# Reading a minibinder's interface with a tRNA-binding domain

The starting design is a helical minibinder of 74 residues, set against the tRNA-binding domain of the phenylalanine–tRNA ligase beta subunit from Xanthomonas euvesicatoria pv. vesicatoria. All structures and binding outcomes here are computed predictions, not laboratory measurements.

Target: GESLGQVVVARIVEAVRHPEADRLQVCSVDAGQGELLQIVCGAPNARAGLVAPLALVGAKIGELTITAAKLRGVASNGMLCSAKELGLDSDASGLFELPDDAPVGQALA

Starting design: SEEEKIKIVEDLFEEFFSKYPAAIIKFAYNYDELLRIFVELLKRGKTKEEVRSLIYAYFYDPKVNLEFLKKLVQ

Computed backbone of the complex, before any changes:
Amino acid sequence: GESLGQVVVARIVEAVRHPEADRLQVCSVDAGQGELLQIVCGAPNARAGLVAPLALVGAKIGELTITAAKLRGVASNGMLCSAKELGLDSDASGLFELPDDAPVGQALA
Amino acid sequence: SEEEKIKIVEDLFEEFFSKYPAAIIKFAYNYDELLRIFVELLKRGKTKEEVRSLIYAYFYDPKVNLEFLKKLVQ
């Protein structure tokens, strides 16, 4: 099939602590795909309500292709992005925060 | 103890994942084996700082891949 890689506007609906990793969260993310995506994330600002870029499975970020993964027994089906992953900043300490009214599901460019 | 060393490496991984979202993708497929290797390096006398440096190298340097790391503990 065609590449499905893209980065879209997404909203974290719920973020709960990873059962096996104290510094990670398991996020339920609305990316306009008809169902919520489960994303494991370590960023300190990940929280319910945050609008942030999500690289879908298949997206290419630099040399990295985003794949479905499992970390410590919990599936992760995409990657929430910092400004570094978007190429906007060389220094990124958390997820890139988009406006609350950004259109969930829309491609970022 | 081995349990203490496992926790040290797990903490280092999580520290790295909190700074670099992409690290989860790169580490996830081989998580258990990477953990085993780095714990073994601590058991053989590497310091926490030396292991931290190898974790960073694994992320940034394509020549420091899983096969490279496996050879360090052979």

On binder helix 1, K7 and E10 form salt bridges with target D22 and R72, respectively. Binder E14 hydrogen-bonds to a target loop, while F17 rests against target L24 and L71. Along helix 2, P21 meets target M79 and E85, binder I24 and I25 cover hydrophobic side chains, and Y29 and Y31 hydrogen-bond to target T67 and R72, respectively. This design is our first baseline, and every edit is to the binder.

## The rim of the interface

Problem: What happens with A22S and Y31R, both in helix 2?

Solution: The candidate underperforms in silico and has no reliable pose. A22 only grazes the target, whereas Y31 lies against target L71 and R72. Arginine might repel R72, but neither edit is tested alone.

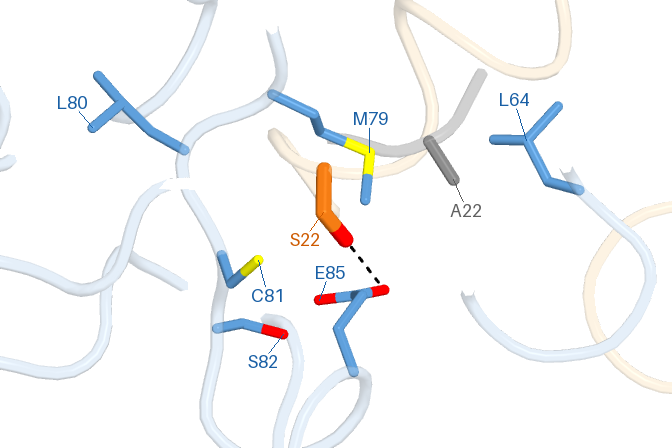
A22S is shown with the old side chain gray, the new one orange, and target residues, including L64, M79 and E85, blue. Dashes in these pictures mark polar contacts in a single prediction; the text follows the consensus of the predictions, so the two can differ.

Problem: How do D11H in helix 1 and Y60F in helix 3 fare?

Solution: Together they underperform in silico, leaving the binder's placement uncertain. D11 and Y60 brush target R23 and K84, respectively, so their polar groups may suit these positive neighbors.

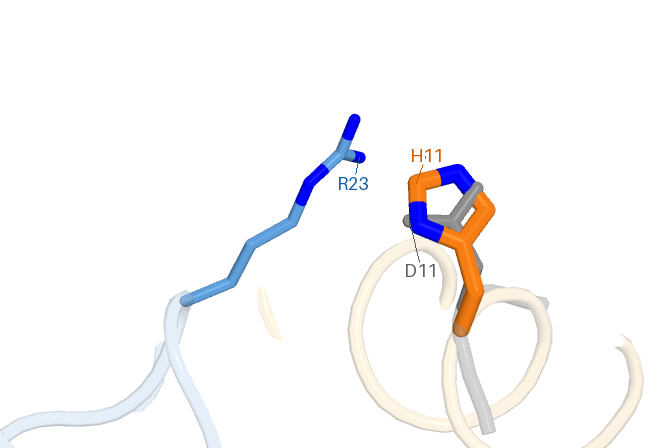
D11H appears beside target R23.

Problem: What about E10N and K19I in helix 1?

Solution: This pair outperforms in silico and becomes the baseline. N10 merely skims target R72, giving up the salt bridge, and I19 loses a faint contact with target A92. Binder E14 now pairs with R72, which may help, though the edits' contributions cannot be separated.

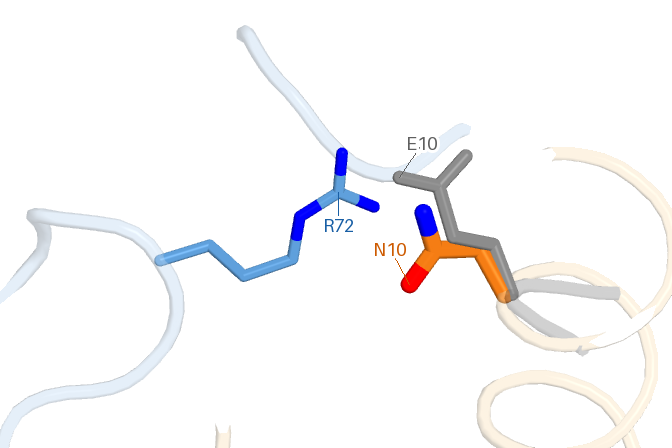
E10N is drawn with target R72.

## The faces of helices 1 and 2

Problem: What does E14V do in helix 1?

Solution: It underperforms heavily in silico, with no dependable pose. E14 lies against target A21 and R23, hydrogen-bonds to the backbone of target D22 and R23, and pairs with R72. Valine offers neither charge nor side-chain hydrogen bonds, a likely explanation.

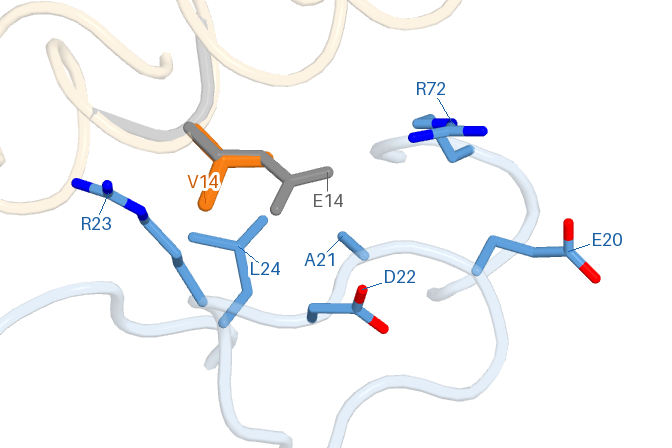
E14V is overlaid on the baseline pose near target D22, R23 and R72.

Problem: Suppose L12I in helix 1 accompanies I25S in helix 2?

Solution: In silico, the candidate greatly underperforms and cannot be placed reliably. L12 has no lasting target contact, while I25 leans on target L64. Losing that hydrophobic contact is a plausible cause, although L12I could disturb the fold.

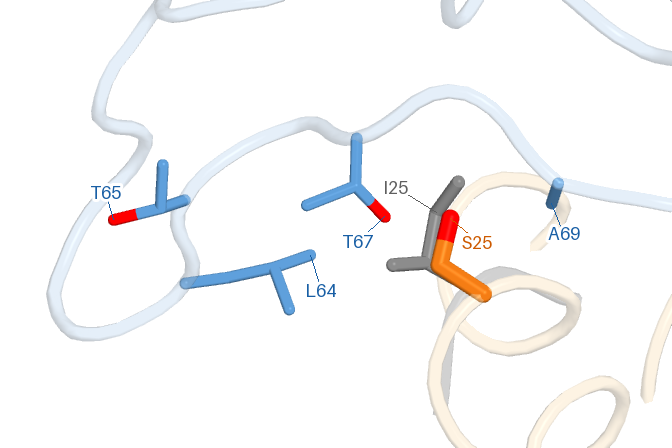
I25S is overlaid on the baseline pose near target L64 and T67.

Problem: How does P21K fare at the start of helix 2?

Solution: It underperforms by a wide margin in silico. Proline fits against target M79 and E85, but lysine yields no trustworthy pose. A charge opposite to that of E85 is apparently not enough.

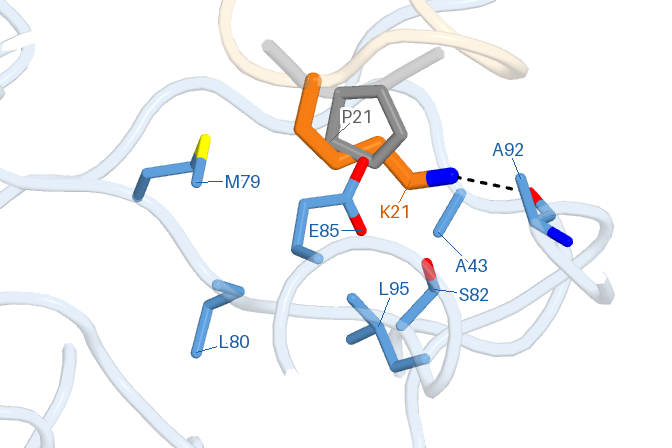
P21K appears among target A43, M79 and E85.

Problem: And A22E, one residue along?

Solution: This edit strongly underperforms in silico, leaving the pose unresolved. Alanine lightly touches target L64, M79 and E85. Glutamate may crowd that space or repel E85.

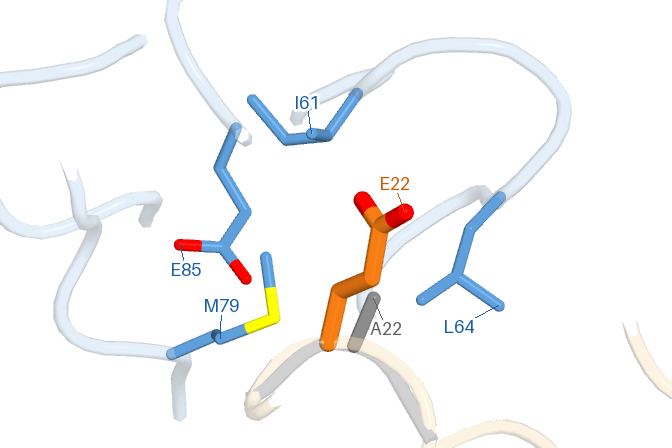
A22E is shown with target L64, M79 and E85.

Problem: What if E14K comes with A28L in helix 2?

Solution: The pair underperforms severely in silico, and its placement is doubtful. Lysine reverses E14's charge beside target R23 and R72, probably causing repulsion. Leucine may also be too large where A28 skims target A69, K70 and L71.

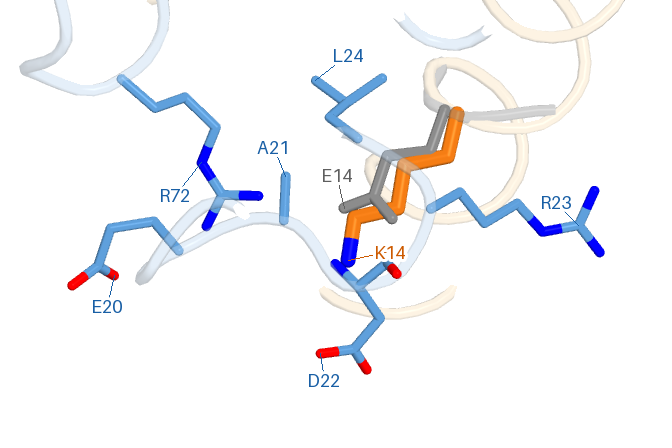
E14K is overlaid on the baseline pose near target D22, R23 and R72.

Problem: How does E14V do alongside A22Y?

Solution: The combination far underperforms the baseline in silico and lacks a clear pose. It removes the carboxylate behind E14's polar network and puts a ring where alanine grazes the target. Since E14V alone is already costly, tyrosine's effect is unknown.

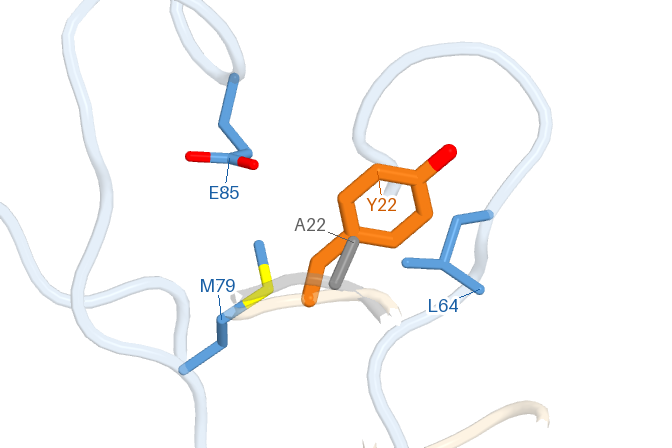
A22Y is overlaid on the baseline pose beside target L64, M79 and E85.

Problem: What follows from A22S with I25S?

Solution: This candidate underperforms sharply in silico, without a settled pose. Serines replace both the lightly touching A22 and I25, the partner of target L64. Both candidates carrying I25S fall far behind, suggesting that this contact matters, though neither isolates it.

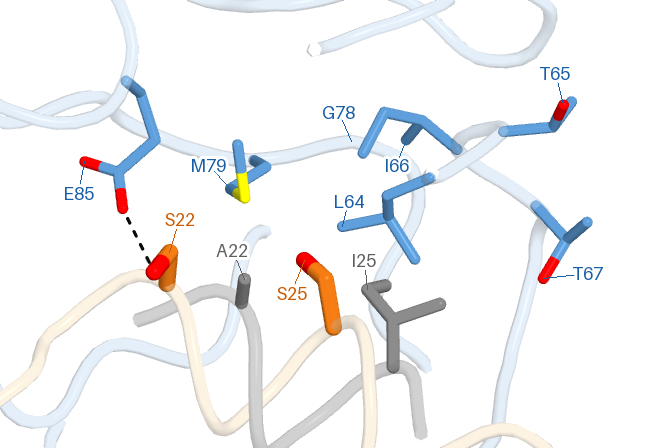
I25S and A22S are drawn with target L64, T67, M79 and E85.

## Around target M79, K84 and E85

Problem: What does P21Q do?

Solution: It far outperforms in silico and becomes the baseline. Glutamine keeps proline's contacts with target M79 and E85 and also reaches A43 and L95. Its backbone hydrogen-bonds to E85, plausibly through the amide hydrogen that proline lacks. These gains appear to outweigh a lost hydrogen bond between binder Y60 and target K84.

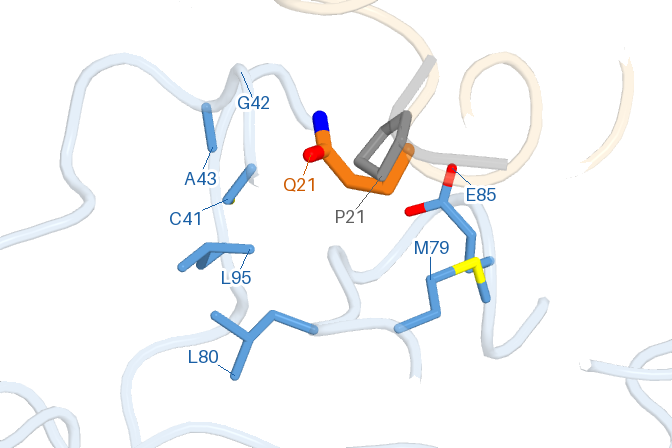
P21Q appears among target A43, M79, E85 and L95.

Problem: What about Q21W with Y31R?

Solution: In silico, they underperform greatly and give no credible pose. Tryptophan may be too bulky for glutamine's niche, while arginine removes the ring lying on target L71 and R72. Either edit could be responsible.

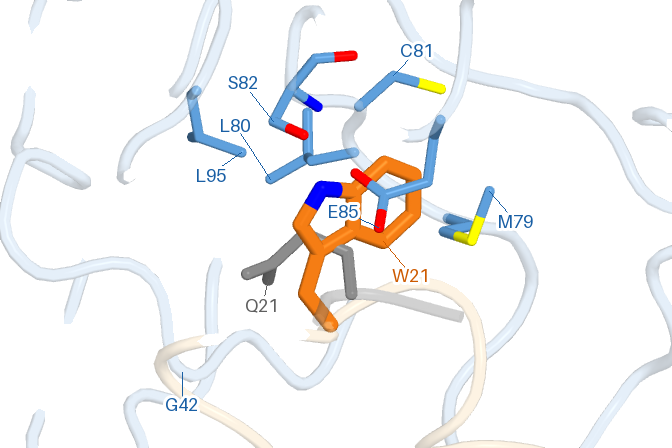
Q21W is overlaid on the baseline pose near target M79, E85 and L95.

Problem: Suppose D11F accompanies Q21M?

Solution: The candidate underperforms heavily in silico, with its position uncertain. Phenylalanine removes a negative charge near target R23. Methionine resembles glutamine in size but lacks its side-chain amide, so size alone may not suffice, although the two effects are entangled.

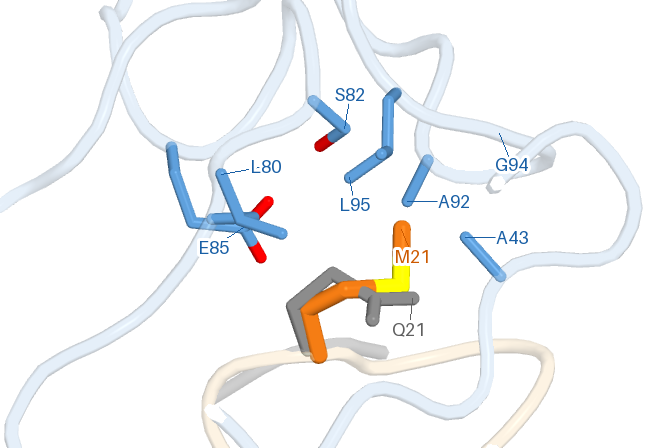
Q21M is shown with target A43, E85 and L95.

Problem: How do Q21R and I25V fare?

Solution: They underperform by a large margin in silico, and no reliable pose emerges. Arginine, like lysine earlier, may fit poorly beside target M79 and E85. Valine also shortens the side chain that reaches target L64, so the cause is ambiguous.

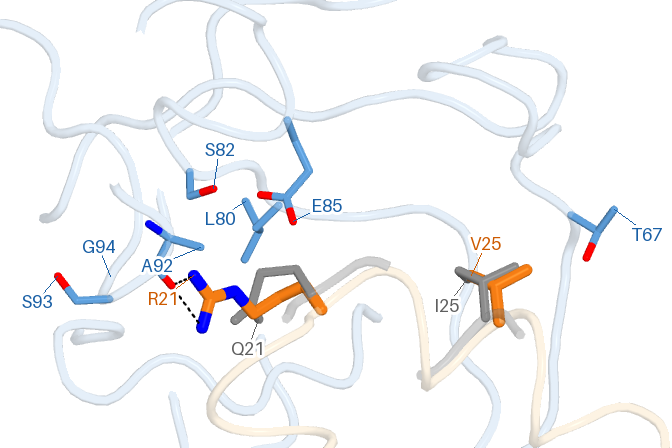
Q21R and I25V appear with target T67, L80 and E85.

Problem: What happens with I19Q at the end of helix 1?

Solution: It roughly matches the baseline in silico and is not kept. Isoleucine brushes target K84, whereas Q19 forms a backbone hydrogen bond to it. An added bond need not improve predicted binding.

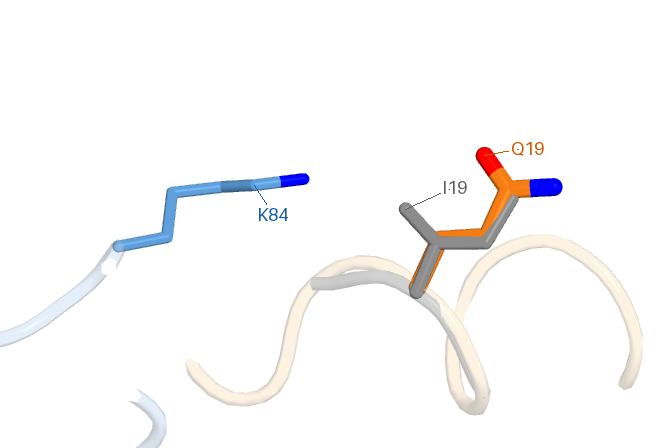
I19Q is drawn beside target K84.

Problem: And F17N in helix 1 together with Q21M?

Solution: This pair strongly underperforms in silico and cannot be positioned with confidence. Asparagine probably substitutes poorly for a ring covering target L24 and L71. Q21's contacts are also at stake, so F17N cannot take all the blame.

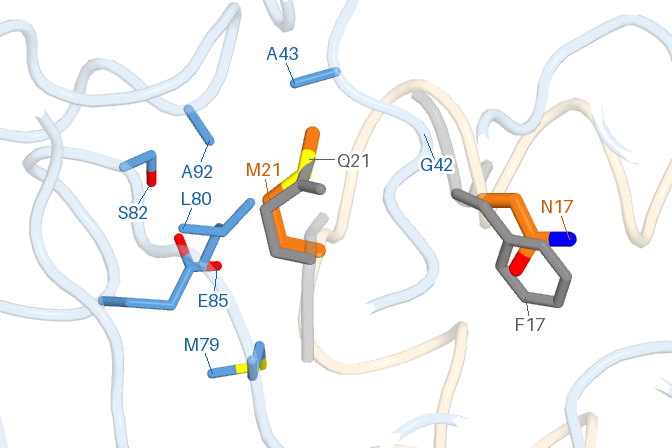
Q21M and F17N are shown with target G42, A43, M79 and E85.

Problem: What comes of Y20S, in the loop before helix 2, with Y29K within that helix?

Solution: The candidate outperforms in silico and becomes the baseline. Y20 rests on target K84, whereas S20 only grazes E85, and position 29 has no persistent contact just before or after the edit. Binder Q21 leaves target L95 but meets G42 and hydrogen-bonds to its backbone, while binder Y60 regains its bond to target K84. The benefit may therefore be indirect, and neither edit can be credited alone.

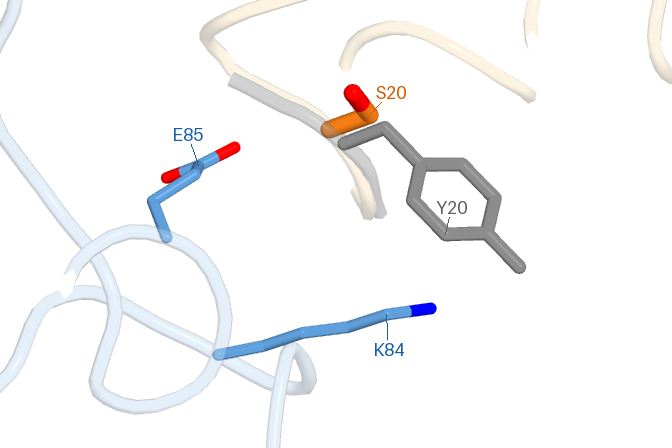
Y20S appears beside target K84 and E85.

## The interface as a whole

The best design carries E10N, K19I, Y20S, P21Q and Y29K. It far outperforms the start in silico, and its interface is predicted with confidence.

Final design: SEEEKIKIVNDLFEEFFSISQAAIIKFAKNYDELLRIFVELLKRGKTKEEVRSLIYAYFYDPKVNLEFLKKLVQ

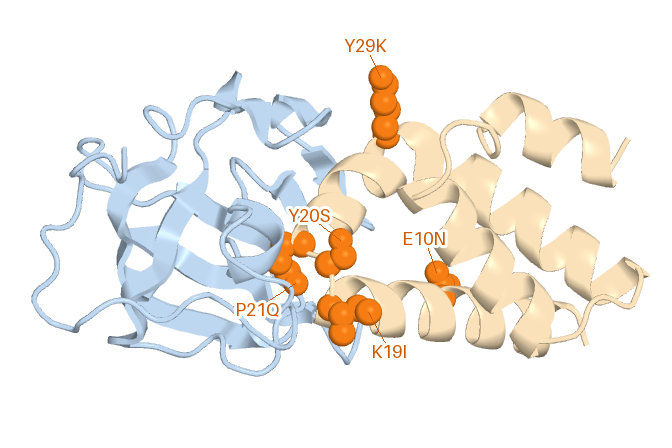
The final complex shows the target in pale blue, the binder in pale orange, and side chains that differ from the start as orange spheres.

On binder helix 1, the predictions favor glutamate at 14, engaging target R72 and the backbone of D22 and R23. On helix 2, they favor glutamine at 21, nestled among target G42, A43, M79 and E85, followed by a small alanine at 22, with both backbones bonding to E85. Single edits support these three positions.

Less directly, the predictions favor keeping the binder's hydrophobic and aromatic contacts: F17 on target L24 and L71, I25 on target L64, and Y31 on target L71 and R72. Binder I24, never varied, covers target C41, and binder Y60 supplies a hydrogen bond to target K84. The predictions disfavor valine at 14, lysine at 21 and glutamate at 22, and the paired edits suggest caution with a positive charge at 14 or 31, arginine, methionine or tryptophan at 21, and smaller side chains at 17 or 25.